Varying an antibody Fv against a CPCC domain protein

A site made largely of loops, with charged side chains scattered among nonpolar patches and exposed backbone, poses a chemical problem: a binder must cover the greasy surface while giving partners to the polar groups it shields from water. Here the site belonged to a cysteine-rich CPCC domain-containing protein from Gammaproteobacteria, and the binder was an antibody Fv.

The target sequence was: MRDLPCPCCGFVTLECEYGSYDICPLCGWEDDAVQLANPTSEGGANSISLADAQMSLLNEYPITVRLAGGFRRGLGWRPLDANDLEAANVLKTVKHWHTIAVRFESEAYWLVNGTNDVKV

The starting design was: VH: EVQLVQSGAEVKKPGSSVKVSCKASGYTSSSYEISWVRQAPGQGLEWMGEIDLIFGTPYYAQKFQGRVTITADESTSTAYMELSSLRSEDTAVYYCARTEYDFYGGAAYWGQGTLVTVSS VL: NFMLTQPHSVSESPGKTVTISCTRSSGNIGSQRVQWYQQRPGSAPTTVIYRDDKRLSGVPDRFSGSIDSSSNSASLTISGLKTEDEADYYCQSRVSRSRSRVFGGGTKLTVL

Backbone model:
């Protein structure tokens, strides 16, 4: 039972599961499980997409910033890359976009696979 | 406009169960959650639980854990709430409330209410 | 978990403005969106404000919602009061970890 990195800014600001509609106190990203599955989709709980929100956020908090507002940036968190965006766009061609959601940490593509801070 | 139509009033004896239905009339872009809220005579609103329609996961208020079962049938656009081991203090009007994805987790539409009277 | 505290009753004259407060007992009011519901006597609740400050379609623009982080509260403001605004008003938020919805105790608005 641990807090999770915000998918947008990477700082450990969210409670124990994704899709809670928790609002990140640092960057204001609202935890919308449908937008997490569809990182290029606008018009969810957040008016802009995760990809666009993150692009704007990384201008303010570059990846080299590891502490902000009293929060640490998650060691396992990474910014979206072109492969993430391409995979999401392909999935939209075969399923209705809001029938797909990301909720579990094991599904969170913005986390480095198998990251476990306890091991170190 | 979405209308939620609930099943009719019921009179029950202590120790029995009640199952209230809540059917959406008309089209919606997508259903997100169906919540159940009750109101005892002269009292405020009390959340009983909800069902997350994306994952099919029910969530229950601690007070009702073990006595309440919430289910949904997407094919008929109907949700159900069953309350067992009824007591006289369960006398209340039971409401369903539905969130649509377009409202991003906020409750937008309410059923007309179902009066459940528990008397010996 | 937390409680949402509302005044038991408020009253004001037609044409005036009333503000109904909703104070969160612990944790930040801004961690989850706040909804406002109106319930006229004998009727089901209806949603007037969702997501802090958004009006549901058909709700007059004299209804507005706001959040005040410094007092850890939400507010419903009704300007140009009409006698049809006489109702009970409930705020509602959510506990992130359990997804429990928390209602305020309700405020009876009297328009005199």
């Amino acid at each position: 039972m641990r807090d999770l990195p915000c998918p947008c800014c990477g700082f450990v600001t969210l409670e124990c599961e994704y899709g809670s509609y928790d609002i990140c106190p640092l960057c204001g990203w609202e935890d919308d499980a449908v937008q997490l599955a569809n990182p290029t989709s606008e018009g969810g709980a957040n008016s802009i997409s995760l990809a666009d929100a993150q692009m704007s956020l990384l201008n303010e908090y570059p990846i080299t910033v590891r502490l902000a507002g009293g929060f640490r940036r998650g060691l396992g968190w990474r910014p979206l890359d072109a492969n993430d965006l391409e995979a999401a766009n392909v999935l939209k061609t075969v399923k209705h976009w809001h029938t797909i959601a990301v909720r579990f940490e094991s599904e969170a593509y913005w986390l480095v696979n198998g990251t476990n801070d306890v091991k170190v | 406009e979405v209308q939620l139509v609930q099943s009719g009033a019921e009179v029950k004896k202590p120790g029995s169960s009640v199952k209230v239905s809540c059917k959406a009339s008309g089209y919606t872009s997508s259903s997100y959650e169906i919540s159940w809220v009750r109101q005892a005579p002269g009292q405020g609103l009390e959340w009983m639980g909800e069902i997350d329609l994306i994952f099919g996961t029910p969530y229950y208020a601690q007070k009702f854990q073990g006595r309440v079962t919430i289910t949904a049938d997407e094919s008929t656009s109907t949700a159900y709430m069953e309350l067992s081991s009824l007591r006289s203090e369960d006398t209340a009007v039971y409401y369903c409330a539905r969130t649509e994805y377009d409202f991003y987790g906020g409750a937008a539409y309410w059923g007309q209410g179902t009066l459940v009277t528990v008397s010996s | 978990n937390f409680m949402l505290t509302q005044p038991h009753s408020v009253s004001e004259s037609p044409g005036k403005t009333v503000t109904i407060s909703c104070t969160r007992s612990s944790g930040n009011i801004g961690s989850q969106r706040v909804q406002w519901y109106q319930q006229r006597p004998g009727s089901a609740p209806t949603t007037v404000i969702y997501r802090d400050d958004k009006r549901l379609s058909g709700v007059p623009d004299r209804f507005s919602g706001s959040i005040d982080s410094s007092s850890n509260s939400a507010s419903l403001t009704i300007s140009g009061l009409k006698t049809e605004d006489e109702a009970d008003y409930y705020c509602q938020s959510r506990v992130s970890r359990s997804r429990s919805r928390v209602f305020g105790g309700g405020t009876k608005l009297t328009v005199l």

All structures and binding outcomes here were computer predictions, not measurements. Residues were numbered sequentially along each chain, without an antibody numbering scheme. Each candidate was made from, and compared with, the best design so far, called the incumbent.

In silico, light S96K/R97K in CDR-L3 was expected to lower affinity sharply. Light S96 had hydrogen-bonded to target D22, while light R97 formed a salt bridge with target D3 and lay against E15. Although lysine complements acids in charge, the candidate could not be placed reliably on the target, and neither mutation could be blamed alone.

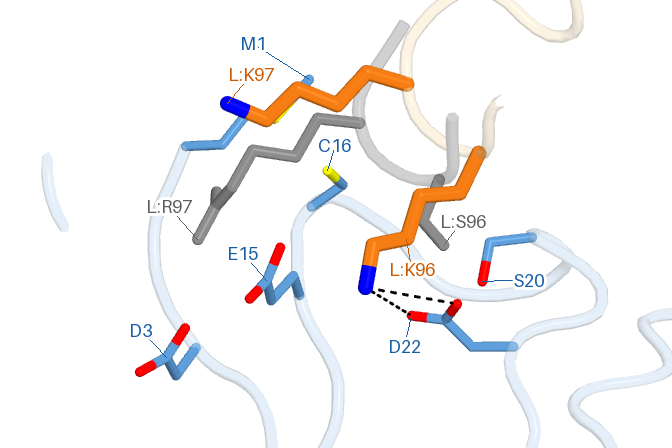
Light S96K/R97K is shown near target D3, E15 and D22, with old side chains gray, new ones orange and target residues blue. The close-ups each come from a single predicted structure, whose polar contacts are dashed; the discussion ignores those that don't recur across predictions.

Bearing heavy Y104S in CDR-H3, the binder was predicted to bind less strongly. The tyrosine had covered target Y21, G44 and A45 and hydrogen-bonded to the backbone of G43. Serine yielded no trustworthy pose, plausibly because the ring was removed with nothing nearby to replace it.

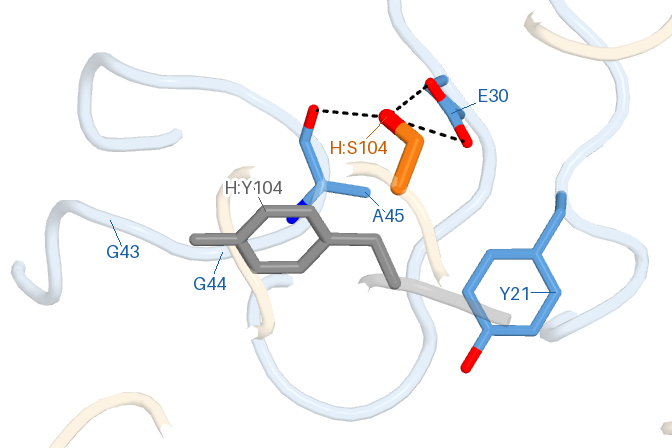
Heavy Y104S is shown with target Y21, G43, G44 and A45.

Following heavy I54N and light S31N together, the modelled complex was about equally stable, and the incumbent stayed. Heavy position 54, in CDR-H2, only grazed the target with either side chain. Light position 31, in CDR-L1, kept its hydrogen bond to target I23, which joined backbone to backbone and so did not require serine. Elsewhere, heavy Y101 lost some packing and light Q32 a hydrogen bond, at no evident net cost.

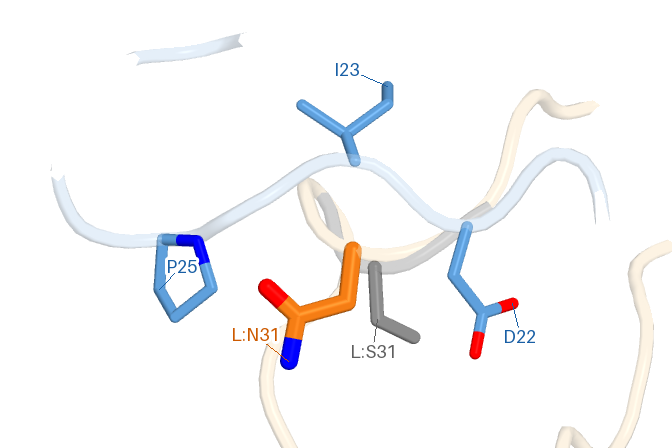
Light S31N is shown beside target D22, I23 and P25.

Heavy I54M was computed to raise affinity, and this candidate became the incumbent. Where isoleucine had merely brushed target V34 and A101, the longer, flexible methionine settled against T99 and A101. Heavy Y101 also gained packing with target H98, though light R51 lost its packing with target A45. Fuller coverage of the loop around target T99 probably explained the gain.

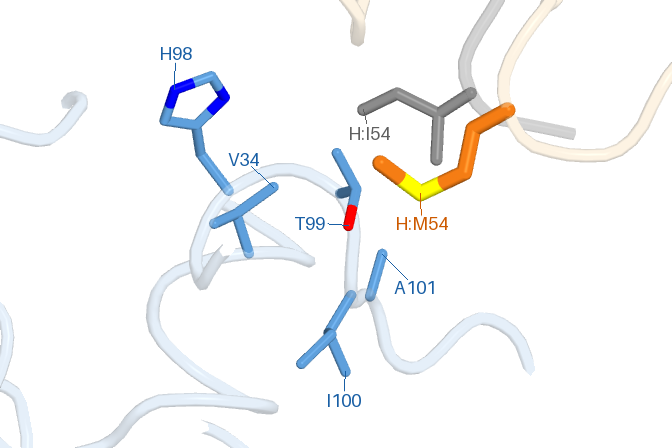
Heavy I54M is shown among target V34, H98, T99 and A101.

With heavy F55L in CDR-H2, the binder was expected to hold the target less tightly. Phenylalanine had rested on target A101 and R103, whereas leucine met F104 instead, and light R97 lost a salt bridge to target E15. A flat ring can lie along an arginine side chain, a fit that branched leucine may have been unable to copy.

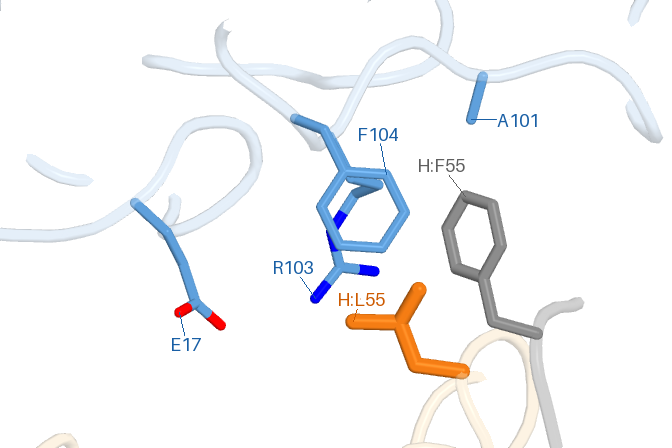
Heavy F55L is shown with target A101, R103 and F104.

Following light R51K in CDR-L2, the predicted complex was far less stable. Arginine had both formed a salt bridge with target E30 and hydrogen-bonded to the backbone of A45. Lysine preserved the charge but gave no dependable pose, suggesting that the reach and forked end of arginine were needed to serve both partners.

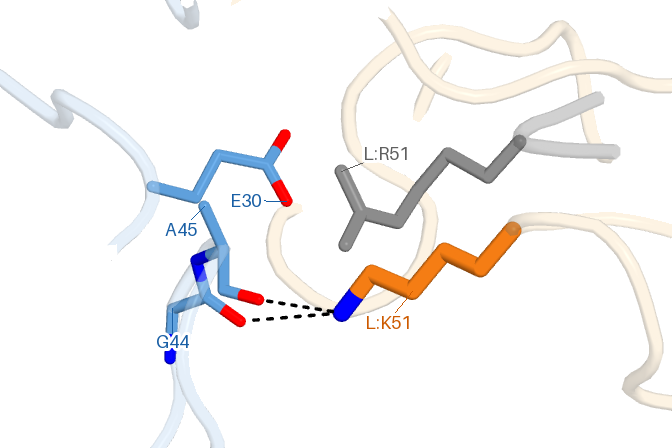
Light R51K is shown near target E30, G44 and A45.

In silico, heavy Y104I/G105D with light G30R lowered the expected affinity. Isoleucine kept none of the tyrosine's steady contacts, and the new aspartate in CDR-H3 sat close to target E30, where like charges would repel. Light position 30, in CDR-L1, still only skimmed target I23. Despite some new packing elsewhere, heavy Y59 and light R99 both lost their bonds to target E17, so the decline had several possible causes.

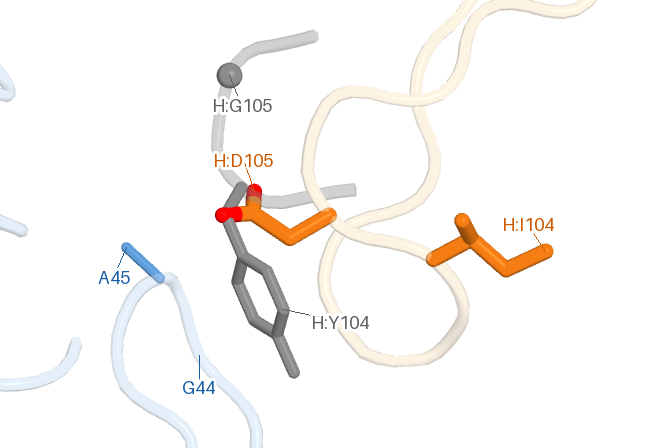
Heavy Y104I/G105D is shown by target G44 and A45, with the old binder laid onto the new pose.

Bearing light R99H in CDR-L3, the binder was predicted to bind far less strongly. The incumbent's salt bridge to target E17 became a hydrogen bond, and heavy Y101 traded packing on target H98 for Y21. Histidine is shorter than arginine and mostly neutral, so it probably offered this acidic spot less attraction.

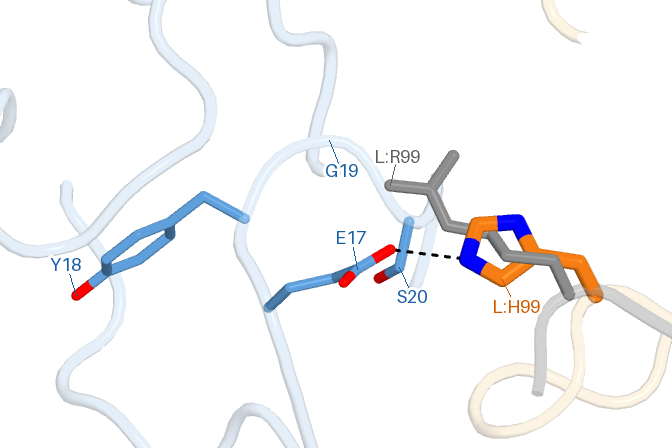
Light R99H is shown with target E17, G19 and S20.

Following heavy Y104A/G105L with light V95D, the modelled complex was more stable, and all three mutations passed into the incumbent. Alanine gave up the tyrosine's contacts, but leucine now pressed against target A45, where glycine had offered no side chain. Light position 95, in CDR-L3, made no lasting contact before or after. Elsewhere the changes were mixed: heavy M54 reached target V34, while heavy Y59 and light R97 lost polar contacts. Leucine may have taken over part of the tyrosine's role, although no candidate tested it alone.

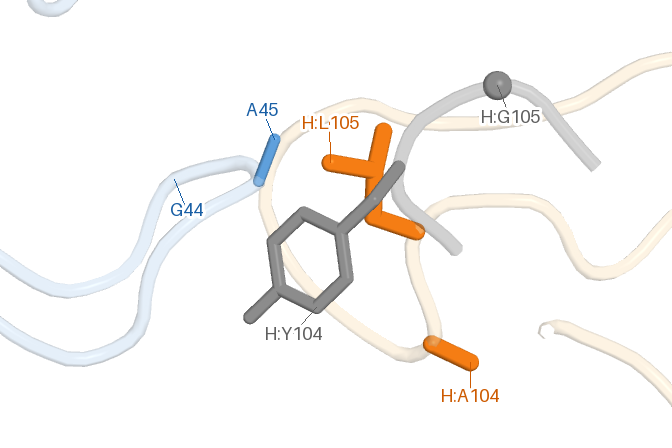
Heavy Y104A/G105L is shown by target G44 and A45, with the old binder laid onto the new pose.

Light R51I was computed to lower affinity severely, and no convincing pose emerged. A hydrocarbon side chain could supply neither the salt bridge to target E30 nor the hydrogen bond to the A45 backbone, which likely accounted for the loss.

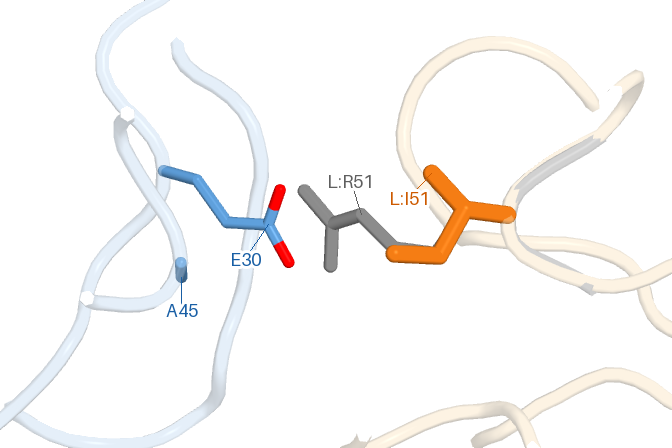
Light R51I is shown near target E30 and A45, with the variant laid onto the earlier design's pose.

Carrying heavy D52V/M54I in CDR-H2, the binder was predicted to bind more strongly, and it became the incumbent. The restored isoleucine now nestled against target T99, I100 and A101, whereas methionine had by then packed only on V34. Heavy F55 gained contact with target A33, and heavy T57 and Y59 hydrogen-bonded to target R103. Heavy position 52 had no steady contact with either residue. Since isoleucine had earlier ranked below methionine, valine may have helped indirectly by reseating the loop, though the intervening mutations could also have mattered.

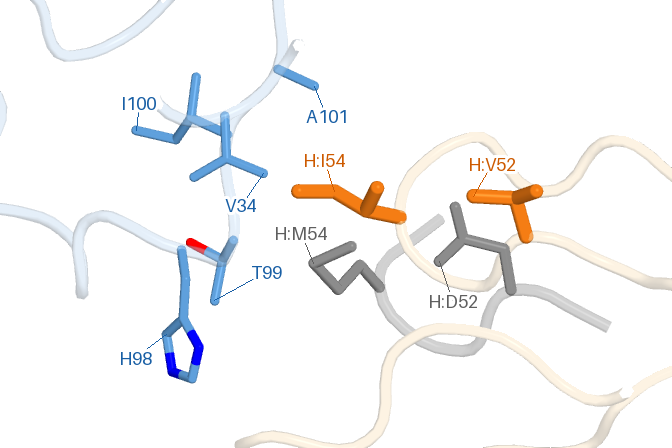
Heavy D52V/M54I is shown with target V34, T99, I100 and A101.

After light R51Q, the predicted complex was much less stable. Arginine had been pairing with target E30 while both bonding to and lying against A45. Glutamine can donate hydrogen bonds but is shorter and uncharged, and the lack of a reliable pose suggested that polarity alone was insufficient.

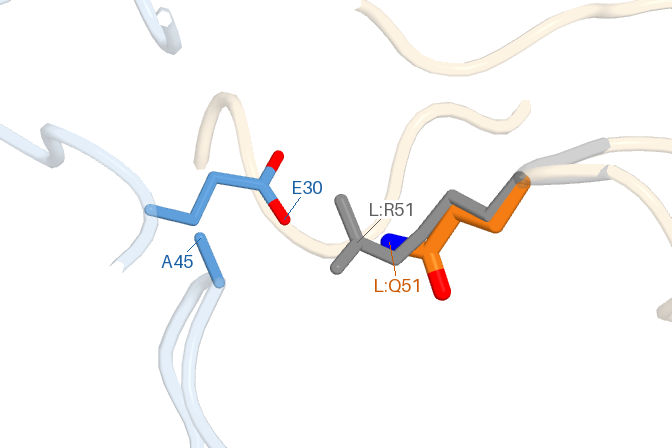
Light R51Q is shown near target E30 and A45, with the variant laid onto the earlier design's pose.

In silico, light G30A/S31P/S96T was expected to reduce affinity greatly. No pose was credible, so the cause remained uncertain. Proline lacks a backbone amide hydrogen and might have disrupted the bond to target I23. Alanine might have strained the same CDR-L1 loop, and threonine's extra methyl might have crowded target D22, which the CDR-L3 serine had both touched and hydrogen-bonded to.

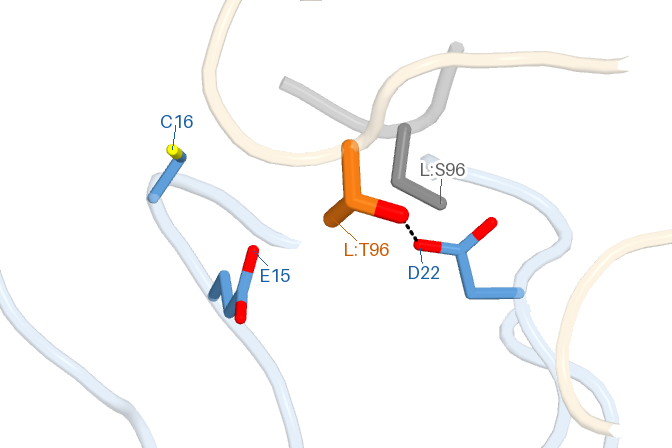
Light S96T is shown beside target E15, C16 and D22.

Bearing heavy Y32F/Y59H and light R51W, the binder was predicted to bind far more weakly. In the incumbent, heavy Y32 in CDR-H1 had leaned on target Y21, and heavy Y59 in CDR-H2 had hydrogen-bonded to target R103. The candidate's placement was too uncertain to show new contacts. Given the other replacements of light R51, losing its link to target E30 was a likely cause, but the heavy mutations could have contributed.

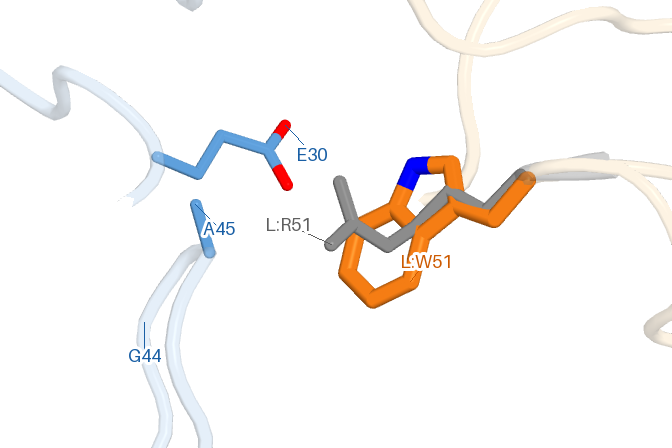
Light R51W is shown near target E30, G44 and A45, with the variant laid onto the earlier design's pose.

Following heavy Y32T/L105H, the modelled complex was far less stable. Threonine lost the tyrosine's hold on target Y21, while histidine packed against that ring in place of leucine's contact with target A45. The new contact apparently did not repay the lost packing, though the two mutations' shares could not be separated.

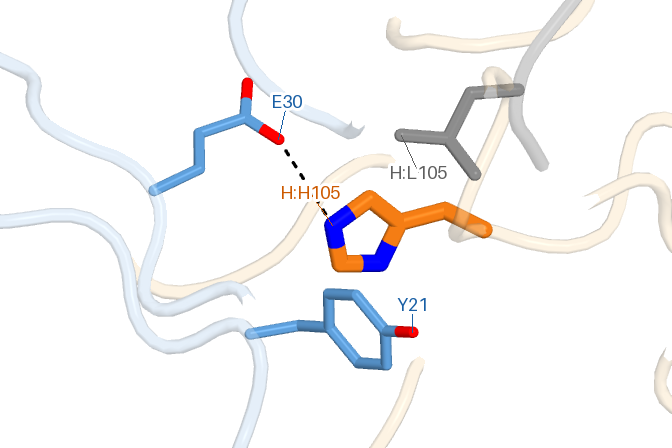
Heavy L105H is shown with target Y21 and E30, with the old binder laid onto the new pose.

The best design overall carried heavy D52V/Y104A/G105L and light V95D, with heavy position 54 back at isoleucine. Its predicted binding ranked far above that of the start, and its interface was modelled with confidence.

Its sequence was: VH: EVQLVQSGAEVKKPGSSVKVSCKASGYTSSSYEISWVRQAPGQGLEWMGEIVLIFGTPYYAQKFQGRVTITADESTSTAYMELSSLRSEDTAVYYCARTEYDFALGAAYWGQGTLVTVSS VL: NFMLTQPHSVSESPGKTVTISCTRSSGNIGSQRVQWYQQRPGSAPTTVIYRDDKRLSGVPDRFSGSIDSSSNSASLTISGLKTEDEADYYCQSRDSRSRSRVFGGGTKLTVL

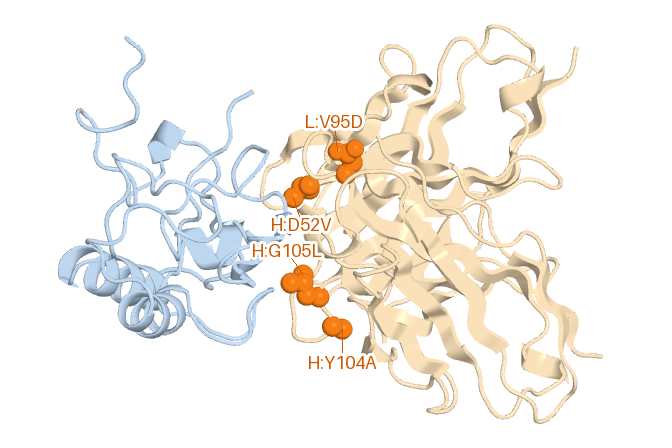
The whole final complex is shown with the target pale blue, the binder pale orange and side chains that differ from the start as orange spheres.

On the light chain, the predictions most clearly favored arginine at position 51, bridging target E30 and the A45 backbone, where even lysine fell short. They also preferred arginine to histidine at light 99, although its final contact was with the backbone of target G19. Light S96 at target D22, light R97 at target E15 and the backbone bond from light 31 to target I23 seemed worth preserving, on evidence from combined mutations only.

On the heavy chain, they favored nonpolar packing: phenylalanine at 55 against target R103, methionine or isoleucine at 54 according to context and, less certainly, an aromatic ring at 32 against target Y21. Target A45 was best covered by leucine at heavy 105 alongside alanine at 104. Heavy Y101 and light R33 also carried the interface but were never varied. The predictions argued against shrinking heavy 104 without replacing its bulk and, more tentatively, against proline at light 31, or aspartate or histidine at heavy 105 near target E30.